# Covering a sheet of rings and charges on beta-microseminoprotein

The site on rat beta-microseminoprotein poses a mixed chemical problem. Its beta strands display aromatic rings, cysteines and aliphatic side chains, with charged groups close by. A binder has to cover the nonpolar surface while leaving those charges either a partner or access to water.

The target sequence is: MKARLGSLLVLATLVTASNAACSIQRLKRLPNEKSDECTDVDGGKHVLNTYWQKNCEWCFCEKTAITCCTKTLIPVSYDKKRCQRQFHSENCTYSVVERTNPGKTCPVNGWTI

The starting design, a 65-residue minibinder, is: MEFISPVPTPEHALRMAELSMMAIVEQFKLKPGDKIKLILLFLETGEYSTFIGTKEKNGIKVEEQ

Structure prediction before any mutation:
């Protein structure tokens, strides 16, 4: 797209229950603590204001908390009689394919987190 | 360490929206200028917050409606 024509608009609306899709690990720091990193539940160390991926989640380190949210979008609106969803752990995504011909994708009209 | 309150603060809700939008950008290969509208619905209270994300060259800009 040329810059004069503006950017392509993609509007996607997702509705989710925040407690099911995301978690918050609150961090308790001493008042005089000079920590510029987070330690996650597995002992991993992360620099303040950085992102990482783990267990099909995006996570972010900030002073008060580690916030993690699933990166897996779940297809919910498609022809359930002819098609089935298929999880791909290599990139944490679902595809929707025909039950009798799994090489052929199906249209998905709605996703959730 | 304490996980999860039922309703996050506005700051935490904005972060949740941002992380969720990063997943959408990656899966659907959004390009700079593309926009996402996300509605977080907190099922225990029925409250919701609406966010608009705009894909930028090196990230996503997220604003609450």

This binder meets the target mainly through a helix, with help from its first strand and the loop between them. All structures here are computer models, and every effect on binding is predicted from them rather than measured. Each variant is made from the best design so far and compared with it.

## The binder's strands and the start of its helix

The first variant, I4T + K35F, is predicted to be neutral. On the binder's first strand, I4 lies against target C22, a contact that the smaller, more polar threonine does not hold. On the second strand, F35 settles against target G6 and S7, where lysine only brushed residues 9 to 12. The binder shifts for no net gain, and the starting design stays.

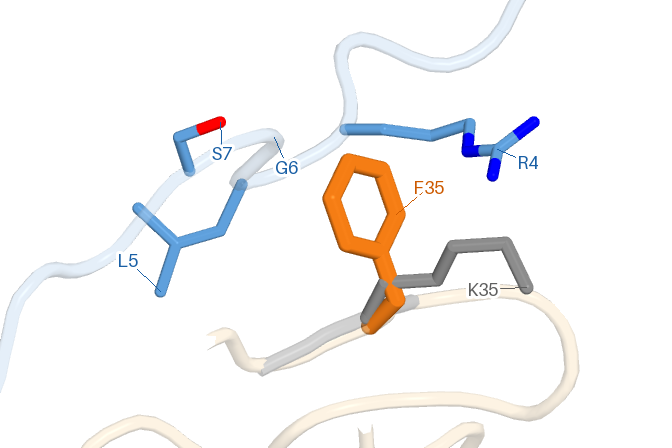
K35F near target R4, L5, G6 and S7, with the old side chain in gray, the new one in orange and target residues in blue. The close-ups each come from a single predicted structure, whose polar contacts are dashed; a bond that most other predictions lack is treated as absent in the text.

With R15N + K37L, computed binding goes down. In the helix, N15 keeps arginine's contacts with target F60 and T67, but its link to target E62 is a hydrogen bond instead of a salt bridge. Binder position 37, on the second strand, only grazes the target with either side chain. The cost cannot be assigned to one mutation, and neither is kept.

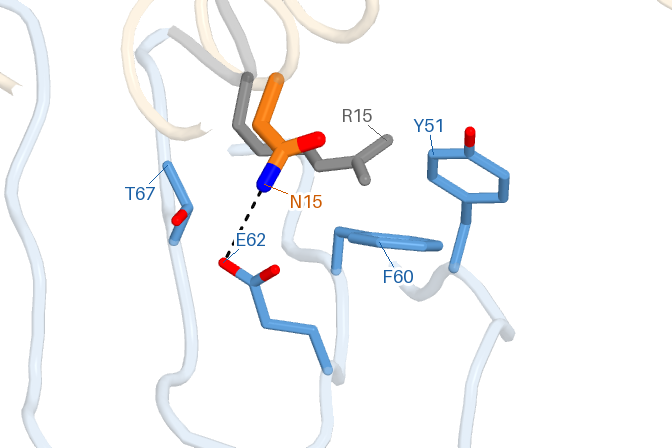
R15N among target Y51, F60, E62 and T67.

E2Q + P32Y is expected to reduce affinity sharply. Binder E2, on the first strand, only skims target I24 and Q25, and loop residue P32 has no lasting contact. The variant cannot be placed reliably on the target, so contacts do not explain the loss. Removing proline's backbone constraint might disturb the binder's own fold.

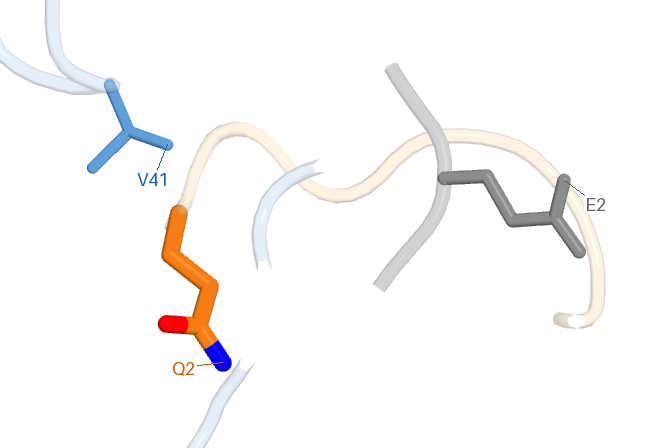
E2Q overlaid on the earlier design's pose, near target V41.

## The first strand and the helix face

S5F + M22L makes predicted binding much stronger. Binder S5 has no regular partner, whereas F5 reaches from the first strand to target A21, L73 and I113. In the helix, L22 rests on target Y51 and W58, as methionine did. The binder shifts: its P6 gains a backbone hydrogen bond with target A21 and contact with I113, its V7 meets target C22, and its I24 loosens from target L73.

Covering more nonpolar surface with a phenyl ring is a plausible explanation, although leucine may contribute too. Both mutations are carried forward in the new best design so far.

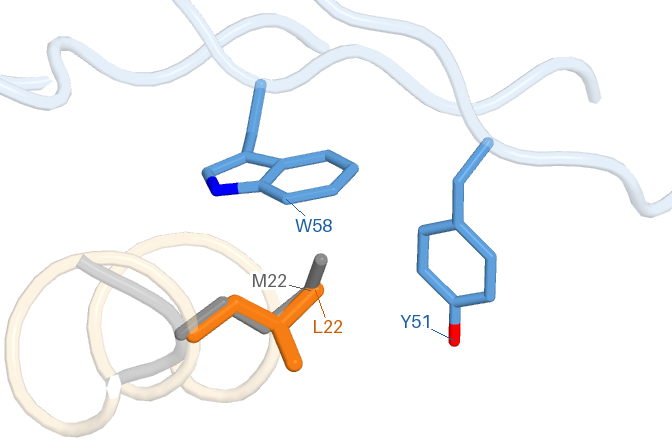
M22L beside target Y51 and W58, with the old binder overlaid on the new pose.

T9Y + M16Y leaves computed binding about the same. In the helix, Y16 retains methionine's contacts with target C22 and C69 and adds T67, while Y9 in the binder's loop finds no consistent partner. The first strand gains contact with target W111 and T112 but loses its hold on A21. Position 16 appears to have room for a ring, but the pair is not adopted.

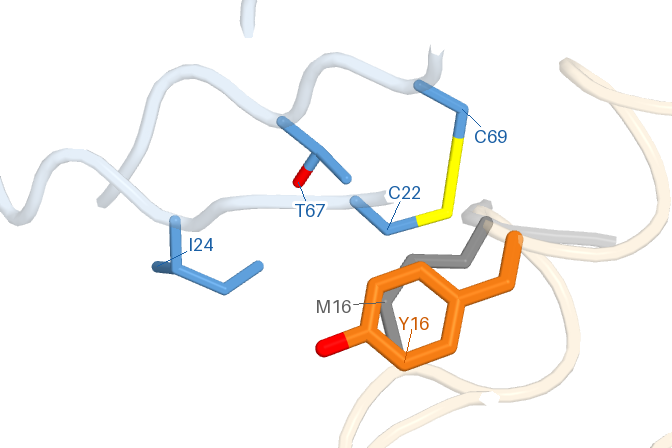
M16Y with target C22, I24, T67 and C69.

L19E + F28Y is predicted to be strongly deleterious. Binder L19 sits in the middle of the helix face, against target Y51, W58, C59, F60 and T67 through C69, while binder F28 covers target L73 and W111. No dependable bound arrangement emerges for the variant. Burying a carboxylate among rings and cysteines is probably costly, though the added hydroxyl at position 28 could also matter.

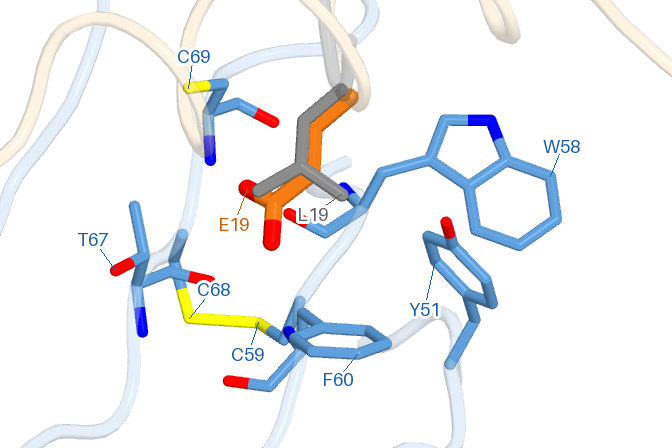
L19E overlaid on the earlier design's pose, amid target Y51, W58, F60 and C69.

Predicted binding is weaker for E11P + A23G. Proline removes the salt bridge between the binder's loop residue E11 and target R26, and glycine removes the methyl group that rested against target K71. The binder moves, and its P6 loses the backbone hydrogen bond to target A21. Either lost side-chain contact could be responsible, as could glycine's tendency to destabilize a helix.

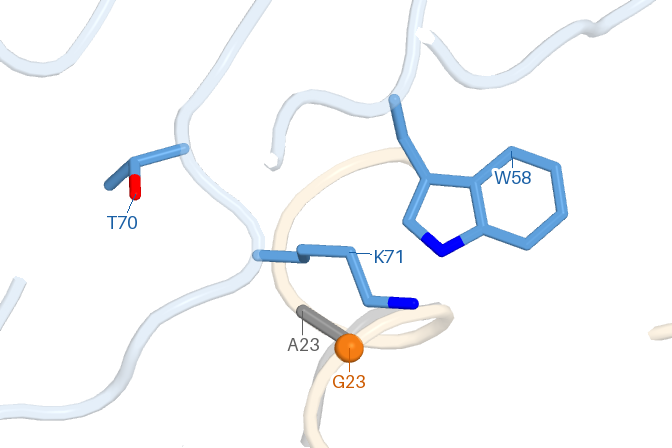
A23G near target W58, T70 and K71.

P8E + R15V is expected to enhance affinity. In the binder's loop, E8 gives up proline's contact with target C22. Binder V15 still lies against target F60 and T67 but cannot form arginine's salt bridge to E62, which now accepts a hydrogen bond from binder H12. As the pose shifts, binder F3 and F5 gain target W111 and T112 respectively, while the strand's hold on target A21 slips.

The salt bridge at position 15 thus seems dispensable in this setting, although the gain cannot be credited to either mutation alone. This variant becomes the best design so far.

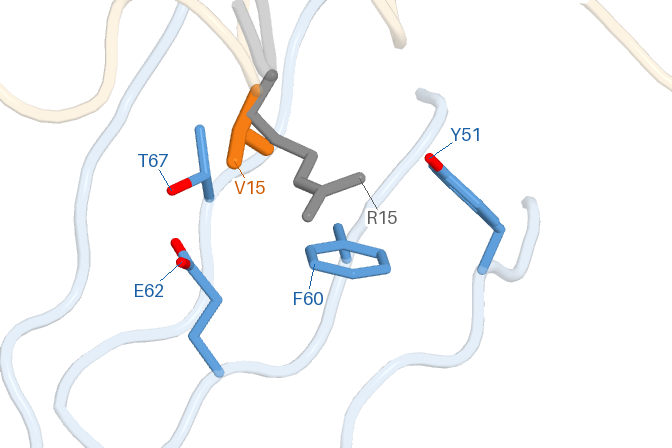
R15V among target Y51, F60, E62 and T67.

## The polar contacts and the helix's far end

With E11Q + E18D, computed binding drops steeply. Uncharged Q11 loses the salt bridge to target R26 and merely brushes target I24. In the binder's helix, D18 preserves glutamate's hydrogen bond to target Y51. The missing charge pair is the most visible suspect, but aspartate is also shorter and less suited to a helix.

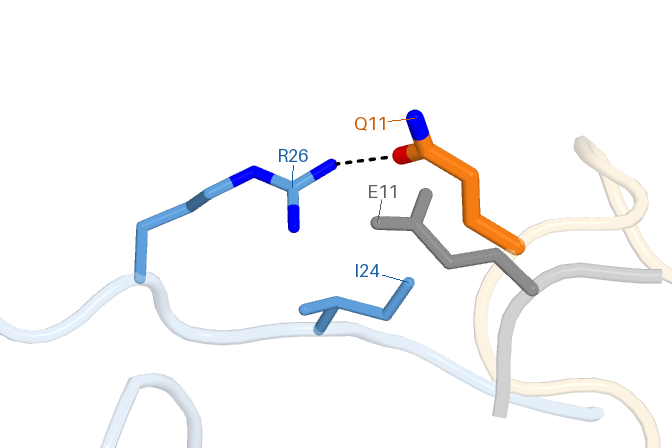
E11Q beside target I24 and R26.

E18K + F28A is predicted to be deleterious. Lysine at binder position 18 does not maintain the hydrogen bond to target Y51. At the helix's far end, alanine is too short to replace phenylalanine against target L73 and W111, and neighboring binder Q27 loses target T93. A polar contact and a nonpolar patch disappear together, so their costs cannot be separated.

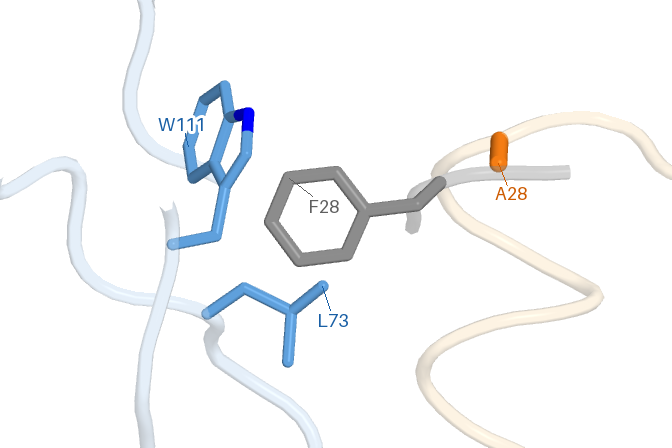
F28A with target L73 and W111.

## The middle of the helix and the loop before it

For L19I + S20D, predicted binding is much weaker. Binder I19 keeps most of leucine's neighbors, trading target C68 for F60. Binder D20 presses against target I113, which serine scarcely reached, and binder F5 loses target L73 and T112. Placing a charge against a hydrocarbon side chain may be unfavorable, and isoleucine's branch near the backbone may suit the helix less well.

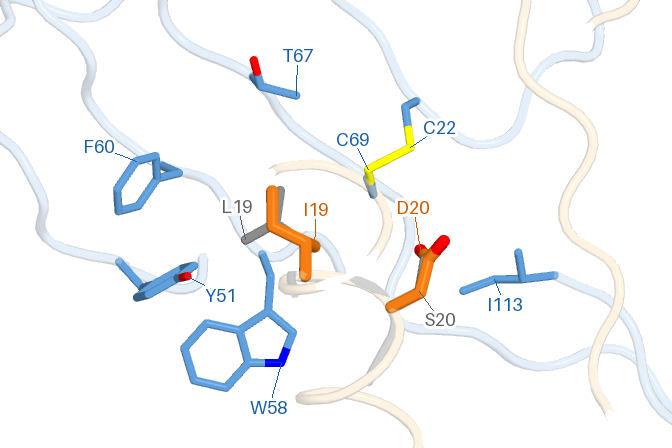
L19I + S20D amid target Y51, W58, F60, C69 and I113.

A large fall in computed binding follows E11F + I24P. Binder F11 cannot pair with target R26 and makes only glancing contact with the target's I24. Binder P24 meets target L73 more firmly than isoleucine did, and the pose shifts. Proline lacks the backbone NH that a helix uses for hydrogen bonding, so distortion may compound the lost salt bridge.

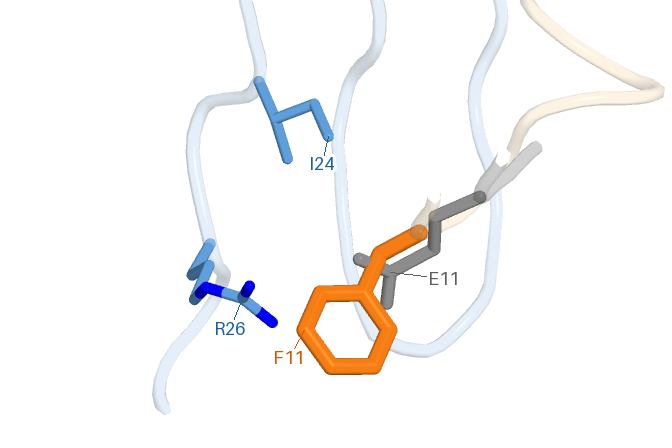
E11F near target I24 and R26.

T9D + L19Y is expected to reduce affinity greatly. Binder Y19 occupies much the same site as leucine and adds hydrogen bonds to the backbone of target F60 and T67. The binder's loop fares poorly, however: D9 has no stable partner, E11 loses target R26, and H12 loses target I24 and E62. The larger ring or the new loop charge may displace these residues, a reminder to look beyond a mutation's own new bonds.

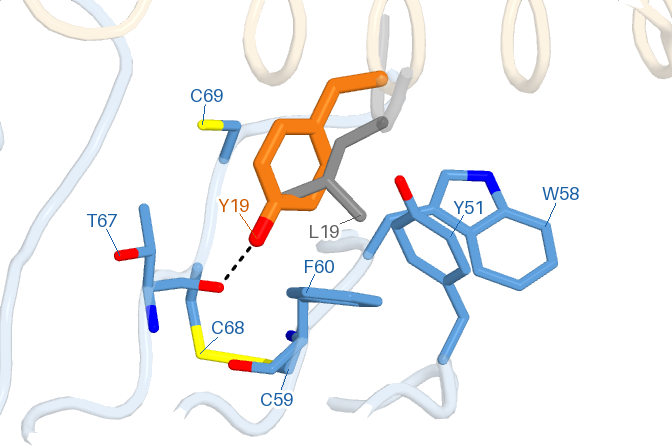
L19Y among target Y51, W58, F60, T67 and C69.

## Along the helix and out to the strands

Computed binding goes down with E26L + L43Q. Binder E26 forms a salt bridge from the helix to target K71, while its leucine replacement leans on target W58 instead. In a binder loop, Q43 loses leucine's faint contact with target L11. The added nonpolar contact may be a poor exchange for the charge pair, though position 43 could share the blame.

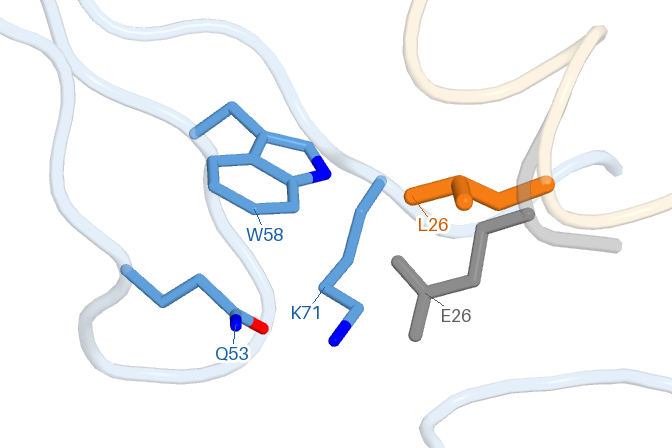
E26L with target Q53, W58 and K71.

The pair M16Q + Q27I weakens predicted binding. Binder Q16 keeps target C22 but loses C69, and binder I27 keeps target L73 but loses T93. The first strand also exchanges contacts with target W111 and T112 for A21 and C22. Glutamine may be too polar for a cysteine-rich patch that accommodates methionine or tyrosine, but its effect is not isolated.

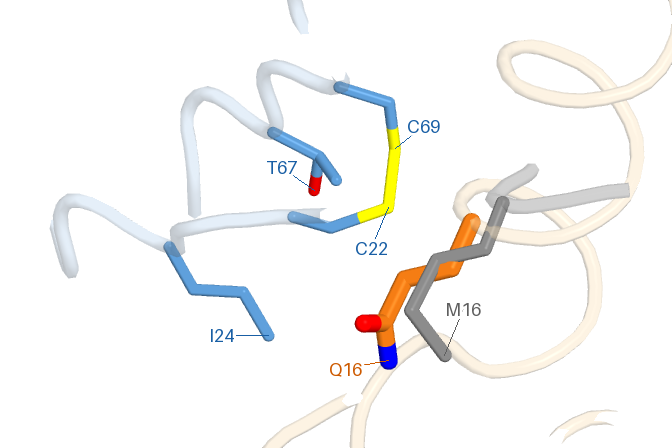
M16Q beside target C22, I24, T67 and C69.

L19I + L22R is predicted to be deleterious. Binder I19 gains target F60 but loses C59 and C68. Binder R22 still lies on target Y51 and W58, yet the hydrogen bond from binder E18 to that tyrosine disappears. Both variants containing L19I lose ground, which suggests a preference for leucine's shape, although each carries a second mutation.

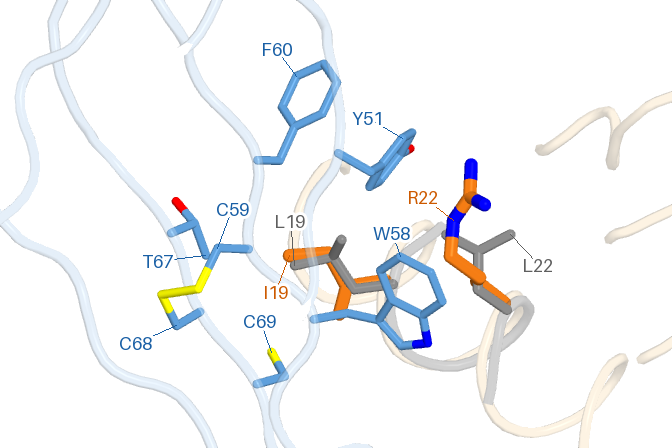
L19I + L22R among target Y51, W58, C59, F60 and C68.

P6E + I36A is expected to reduce affinity. On the binder's first strand, P6 lightly brushes target A21, T112 and I113, while E6 brushes only A21, and neighboring F5 loses target T112. Position 36, on the binder's second strand, has no persistent target contact before or after. These small differences explain little, and the cause may lie in the binder's own shape or core.

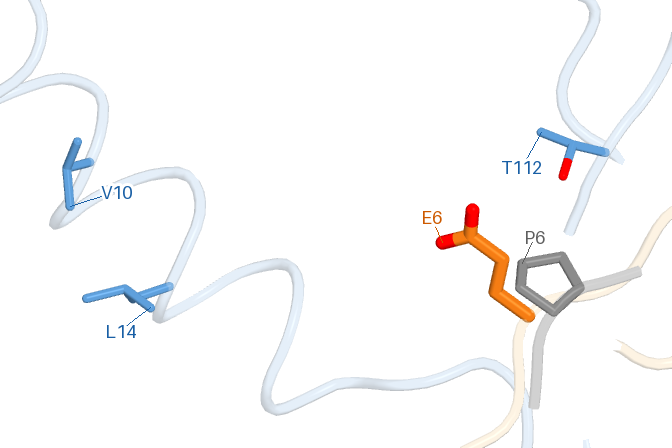
P6E near target V10, L14 and T112.

## The whole interface

The best design overall carries S5F + P8E + R15V + M22L. Its predicted binding is much stronger than that of the starting design, and its interface is modelled with confidence.

Its sequence is: MEFIFPVETPEHALVMAELSMLAIVEQFKLKPGDKIKLILLFLETGEYSTFIGTKEKNGIKVEEQ

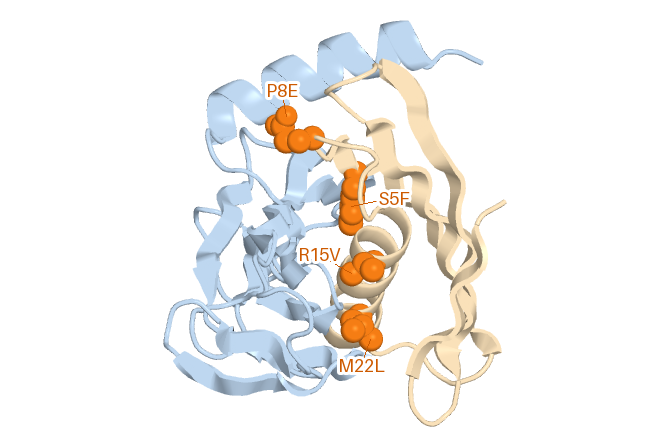
The final complex, with the target in pale blue, the binder in pale orange and side chains that differ from the start as orange spheres.

The predictions favor a helix with a nonpolar face: binder L19 in the center against target Y51, W58 and the nearby cysteines, L22 on the same rings, and V15 over target F60 and T67. Binder position 16 accommodates methionine or tyrosine against target C22 and C69. Aromatic side chains at binder positions 3, 5 and 28 extend the coverage to target L73 and W111 through I113.

Around this center, the favored designs keep specific partners. Binder E11 and E26 pair with target R26 and K71, while binder H12 and E18 hydrogen-bond to target E62 and Y51. Binder A23 rests against target K71, and binder Q27 spans target L73 and T93.

Because the mutations come in pairs, the preferences at single positions remain inferences. The predictions argue against removing the glutamates that have partners, putting charges at binder positions 19, 20 or 22, changing the shape of L19, shrinking F28, or introducing glycine or proline into the helix. They also suggest care with prolines and nonpolar residues that hardly meet the target, since these may hold the binding face in shape.